# Mutational analysis of a minibinder against a Desulfatibacillum dehydratase medium subunit

Target, the dehydratase medium subunit: MGSPLLQVAQKPAVYLVVLGEAPDWFVQALENGLEEEGIPCERRDSQENDAVLAASQAAKASRINVGLSVKAAAGGAITGVVLHHRDLPEKRPLFHLTWEEVSTESLNRLGRNAARLVKGNPFIMDTADTAGPCGDSGTKDKLN

Starting design, a 71-residue minibinder: QYNFYAFLKRMIKVKERIKNNPKLFSRKERTYFLILFKKLLNMYFAGIEPSEEDYEDLEEIVKKMGLEEFL

The site comprises target strand residues His85, Leu94 and Phe95, the helical Leu117, and loop segments around Asp87–Arg92 and Gly120–Thr127. The binder lays helix 2 across this surface, while its Asp57, in helix 3, forms a salt bridge with target Arg92. All structures and binding effects described here come from computation, not measurement. Each step tests a binder mutation on the best design so far.

## 1. K39E

Variant K39E is predicted to bind far more loosely than the starting design. Binder Lys39, in helix 2, donates a hydrogen bond to the backbone of target Leu94 and packs against Leu94, Phe95 and Phe123. The glutamate variant yields no reliable bound structure, so its contacts are unknown. A shorter, acidic side chain probably cannot reproduce lysine's combination of nonpolar reach and a donor tip. Lys39 stays.

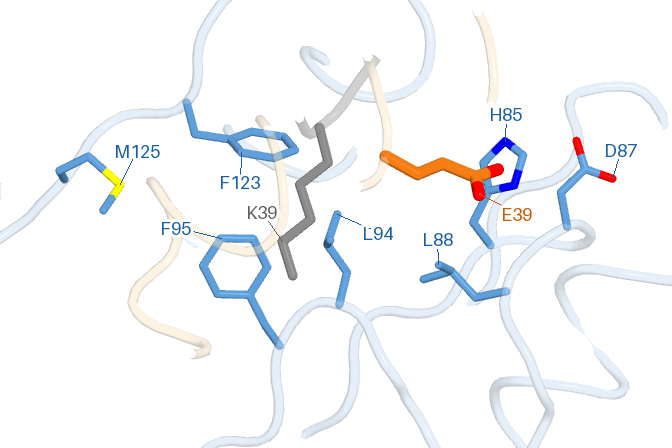
K39E near target Leu94, Phe95 and Phe123, with the old side chain gray, the new one orange and target residues blue. In every panel, a dashed line is a polar contact in that particular model; some don't hold up in repeat predictions, and the text doesn't count them.

## 2. I35M

Introducing I35M into the binder sharply lowers its predicted affinity. Ile35, in helix 2, sits against target His85, Leu88, Leu94 and Leu117, and methionine keeps all but Leu94. Binder Lys39 also stops packing against Leu94, and binder Asn42 loses its backbone hydrogen bond to target Phe123. Binder Lys38 gains contacts with target Gly120 and Pro122, evidently without compensating. The unbranched, flexible methionine probably fits this hydrophobic patch less well, and Ile35 is retained.

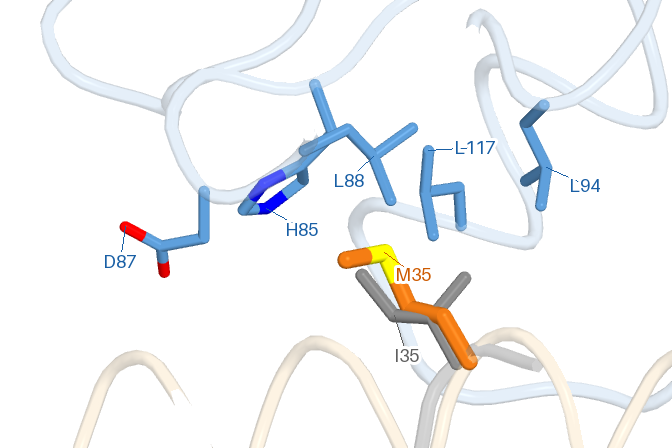
I35M beside target His85, Leu88, Leu94 and Leu117.

## 3. E53S

Following E53S, the modelled complex is about equally stable. Glu53, in binder helix 3, only grazes target Arg92, as does serine. The acid forms no salt bridge here, which may explain why its charge is dispensable. The mutation is not carried forward.

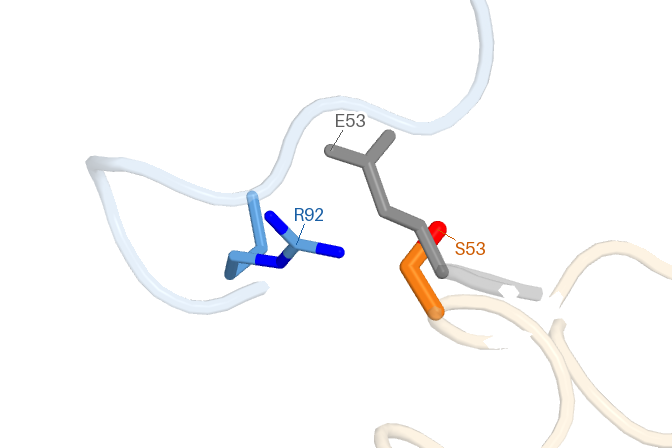
E53S near target Arg92.

## 4. I35V

Variant I35V is expected to bind more loosely than the best design so far. Valine keeps isoleucine's β-branch but is one carbon shorter, and it reaches target Leu94 and Leu117 while losing His85 and Leu88. Together with methionine, this suggests that both length and shape are needed to span the patch. Ile35 stays.

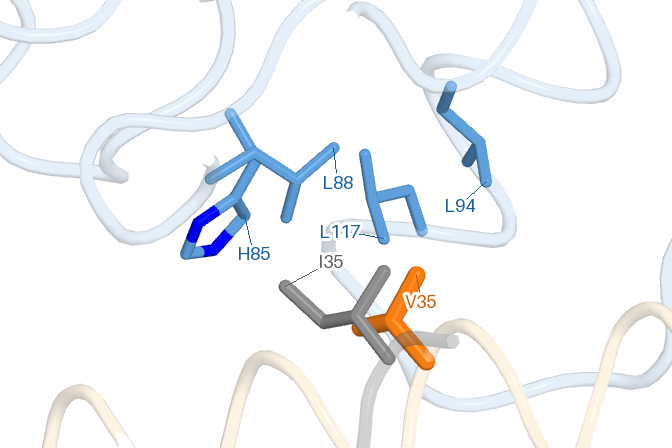
I35V with target His85, Leu88, Leu94 and Leu117.

## 5. K39R

Introducing K39R greatly reduces the computed affinity for the target. Arginine preserves the positive charge, the hydrogen bond to target Leu94 and the packing against Leu94 and Phe95, but loses Phe123. Further along, binder Asn42 gives up its hydrogen bond to Phe123, and binder Ile48 leaves target Asp126. Charge alone therefore seems insufficient, and the broad guanidinium group may disturb how the helix sits. Lys39 is kept.

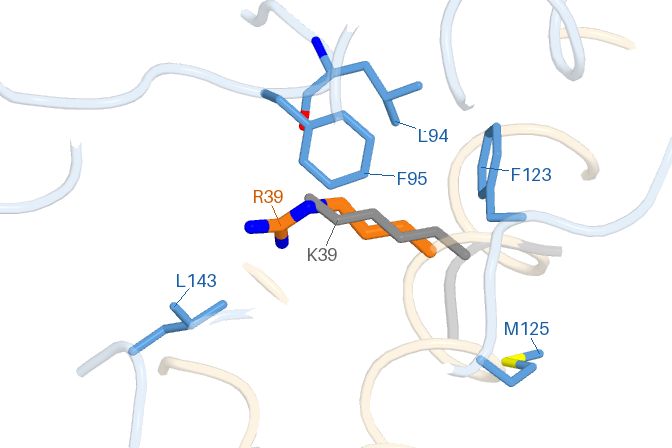
K39R beside target Leu94, Phe95 and Phe123.

## 6. Y32H

Following Y32H, the complex is predicted to be more stable. Tyr32, in binder helix 2, rests on target Leu88 and Pro89, and histidine does the same. Binder Leu36 now also reaches Leu88, while binder Ala46 loses touch with target Met125. The smaller ring may let this part of the helix settle closer to the loop, although the contacts do not establish the cause. The His32 variant becomes the best design so far.

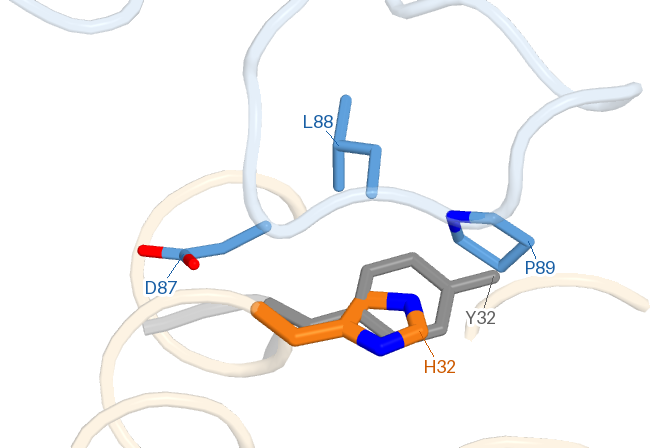
Y32H beside target Asp87, Leu88 and Pro89.

## 7. K39F

Variant K39F is likely a looser binder than the best design so far, according to the prediction. Phenylalanine packs against target Leu94, Phe95 and Phe123 and adds Met125, but cannot form the hydrogen bond to Leu94. The binder shifts: its Ala46 regains Met125, its Glu60 forms a salt bridge with target Arg92, and its Glu53 leaves that arginine. Given the arginine result, the position appears to need the hydrogen bond and lysine's slender fit together. Lys39 remains.

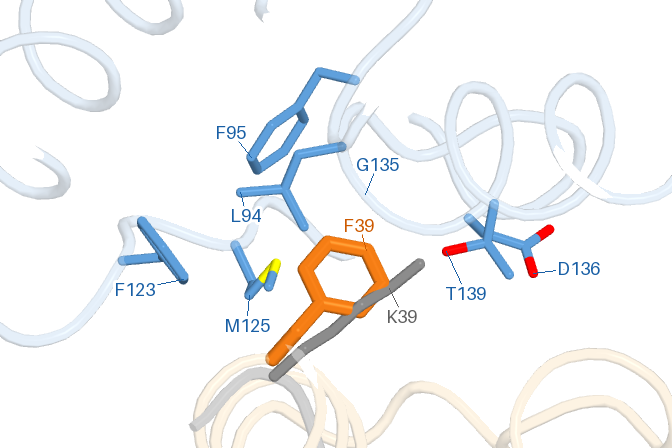
K39F near target Leu94, Phe95, Phe123 and Met125, with the old binder overlaid on the new pose.

## 8. N42S

Introducing N42S into the binder raises its predicted affinity. In the best design so far, Asn42 of helix 2 packs against target Pro122 and Met125 but lacks the starting design's hydrogen bond to the Phe123 backbone. Serine makes that bond and packs against Phe123 and Met125.

The binder also repositions. Its Lys38 switches its backbone hydrogen bond from target Asn121 to Gly120 and picks up Pro122, its Ala46 returns to Met125, and its Glu53 parts from target Arg92. A short hydroxyl side chain plausibly lets the helix approach the loop while still pairing with its backbone. Ser42 is carried forward alongside His32.

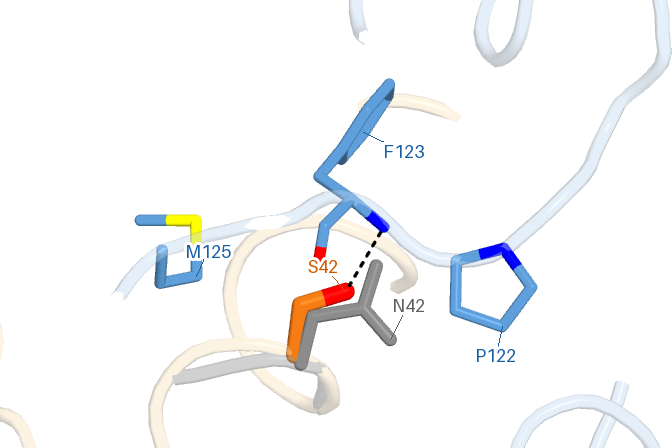
N42S beside target Pro122, Phe123 and Met125, with the old binder overlaid on the new pose.

## 9. K15S

Following K15S, the computed stability of the complex is essentially unchanged. Position 15 lies in binder helix 1, where neither lysine nor serine makes a consistent contact with the target, so there is little to gain or lose. Lys15 stays.

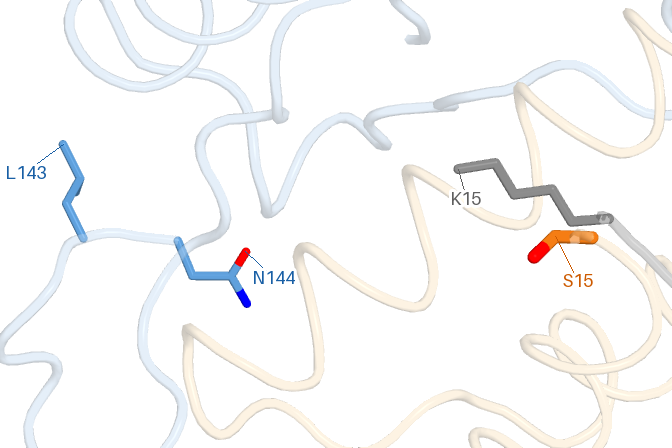
K15S with target Leu143 and Asn144.

## 10. I48V

Variant I48V is predicted to be on par with the best design so far. Ile48, in the binder loop after helix 2, lies against target Met125 and Asp126, whereas valine touches Thr127 instead. This edge of the interface seems to tolerate either arrangement. Ile48 is retained.

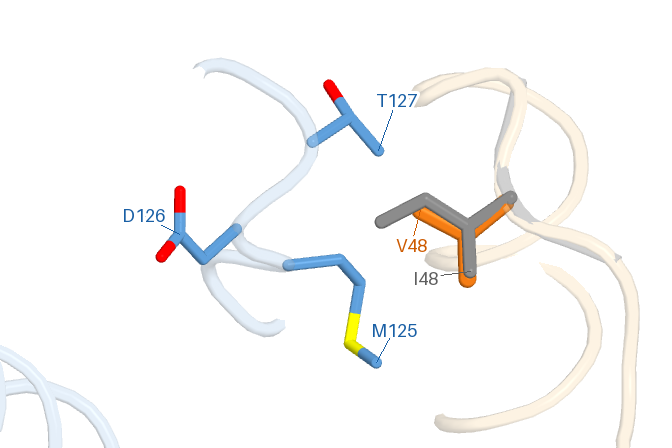
I48V near target Met125, Asp126 and Thr127, with the old binder overlaid on the new pose.

## 11. A46N

Introducing A46N leaves the modelled affinity about the same. Ala46, late in binder helix 2, contacts target Met125. Asparagine keeps that contact despite a shift in the binder's placement, but its amide gains no hydrogen bond to the target. The mutation is not adopted.

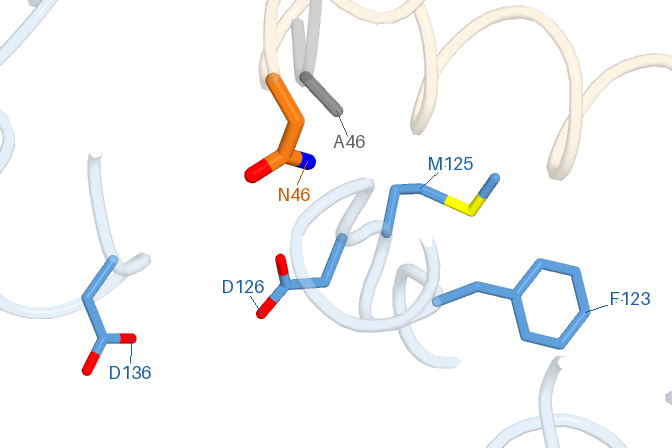
A46N near target Phe123, Met125 and Asp126.

## 12. A46V

Following A46V, the complex is expected to be about equally stable. Valine, like alanine and asparagine, packs against target Met125 alone. Its extra nonpolar bulk finds no new partner, suggesting that a methyl group already does what is useful here. Ala46 stays.

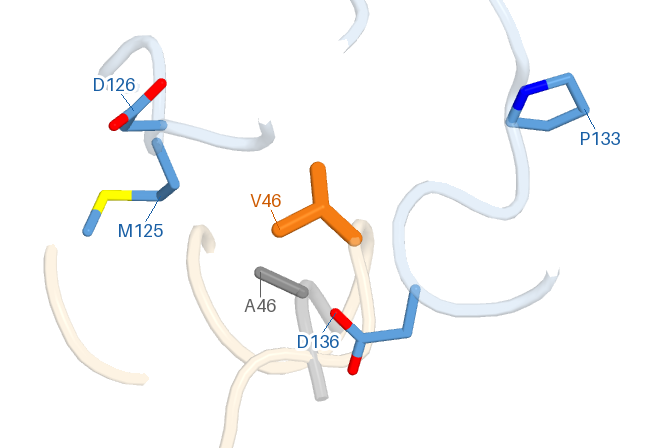
A46V beside target Met125 and Asp126.

## 13. F45I

Variant F45I is computed to bind about as well as the best design so far. Phe45, in binder helix 2, has no persistent target contact, and isoleucine merely brushes Lys140 in the target's C-terminal segment. The aromatic ring appears unnecessary for the interface, but replacing it brings no benefit, so Phe45 remains.

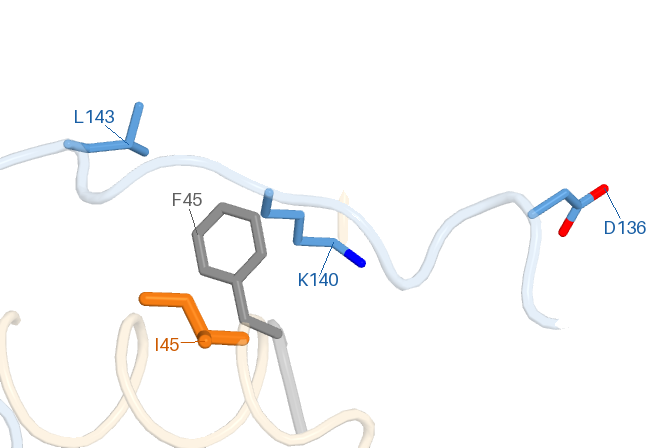
F45I near target Asp136, Lys140 and Leu143.

## 14. L41V

Introducing L41V keeps the predicted affinity roughly where it was. Although binder position 41 adjoins Ser42 in helix 2, neither leucine nor valine engages the target consistently, which probably explains why the shorter side chain is tolerated. Leu41 is kept.

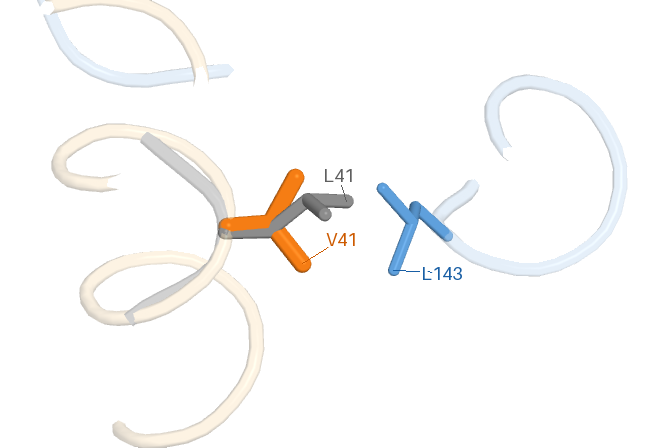
L41V with target Leu143, the old binder overlaid on the new pose.

## 15. F45Y

Following F45Y, the modelled complex is about as stable as before. Unlike phenylalanine, tyrosine packs against target Lys142 and forms a hydrogen bond with the Leu143 backbone. These additions bring no clear gain, perhaps because the target's tail is mobile and costly to hold in place. Phe45 stays.

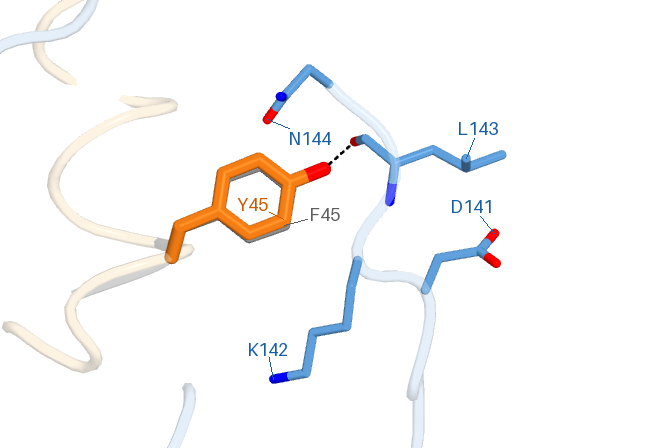
F45Y beside target Lys142 and Leu143, with the old binder overlaid on the new pose.

## 16. K28H

Variant K28H is predicted to roughly match the best design so far. Lys28, early in binder helix 2, lies against target Asp87. Histidine keeps this contact and adds a hydrogen bond to the aspartate. That bond may simply offset the loss of a full positive charge near the acid. Lys28 is retained.

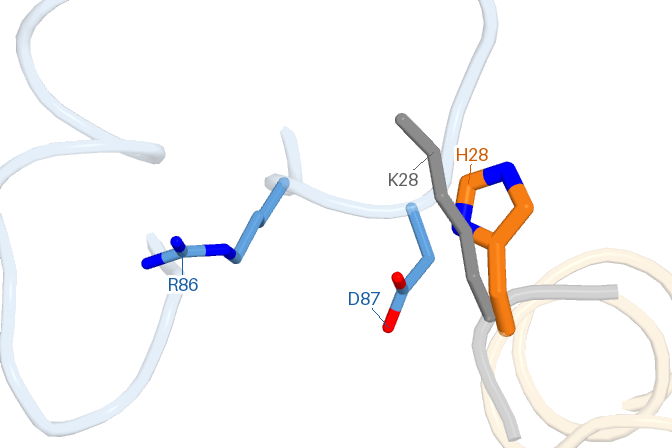
K28H near target Arg86 and Asp87.

## 17. S42Q

Introducing S42Q into the binder lowers its predicted affinity. Glutamine packs against target Pro122 as well as Phe123 and Met125, but lacks serine's hydrogen bond to the Phe123 backbone. Binder Lys38 also loses its contact with Pro122. As with asparagine, the larger amide side chain seems less well placed to pair with the backbone at such close range. Ser42 stays.

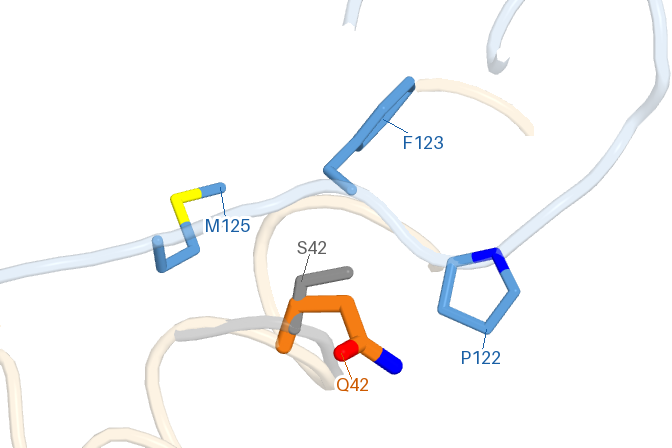
S42Q beside target Pro122, Phe123 and Metal-free Met125.

## The resulting design

The best design overall carries Y32H and N42S: QYNFYAFLKRMIKVKERIKNNPKLFSRKERTHFLILFKKLLSMYFAGIEPSEEDYEDLEEIVKKMGLEEFL

It is predicted to bind far better than the starting design, and its interface is modelled with confidence.

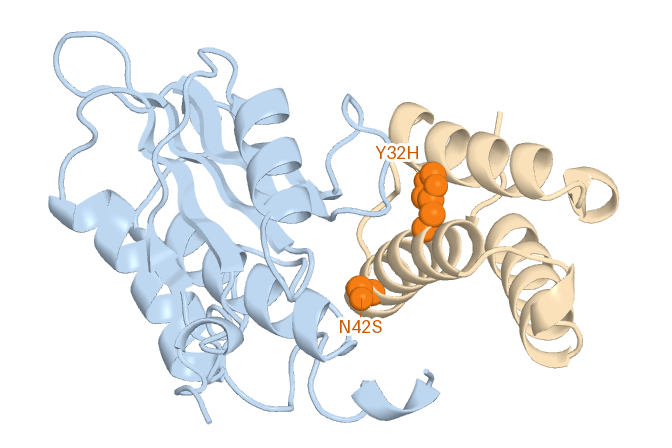
The final complex, with the target pale blue, the binder pale orange and the side chains that differ from the start as orange spheres.

## What the target wants from a binder

The predictions favor a helix anchored at binder positions 35, 39 and 42. Position 35 is best served by isoleucine, spanning target His85, Leu88, Leu94 and Leu117. Position 39 favors lysine, which both packs among target Leu94, Phe95 and Phe123 and donates a hydrogen bond to the Leu94 backbone. Position 42 favors a small polar residue, serine, paired with the Phe123 backbone. At position 32, histidine is preferred to tyrosine against target Leu88 and Pro89.

Supporting contacts in the final model, not individually shown to be essential, include binder Leu36 on target Leu88, Lys38 on the target's Gly120 loop, and Met43, Ala46 and Ile48 around target Met125. Salt bridges join binder Arg27 to target Asp87 and binder Asp57 to target Arg92.

The predictions argue against methionine or valine at 35, glutamate, arginine or phenylalanine at 39, and the larger amides at 42. The mutations tried at 15, 28, 41, 45, 46, 48 and 53 change little, even where they add a hydrogen bond, so close fit at the center of the site appears to matter more than extra contacts at its rim.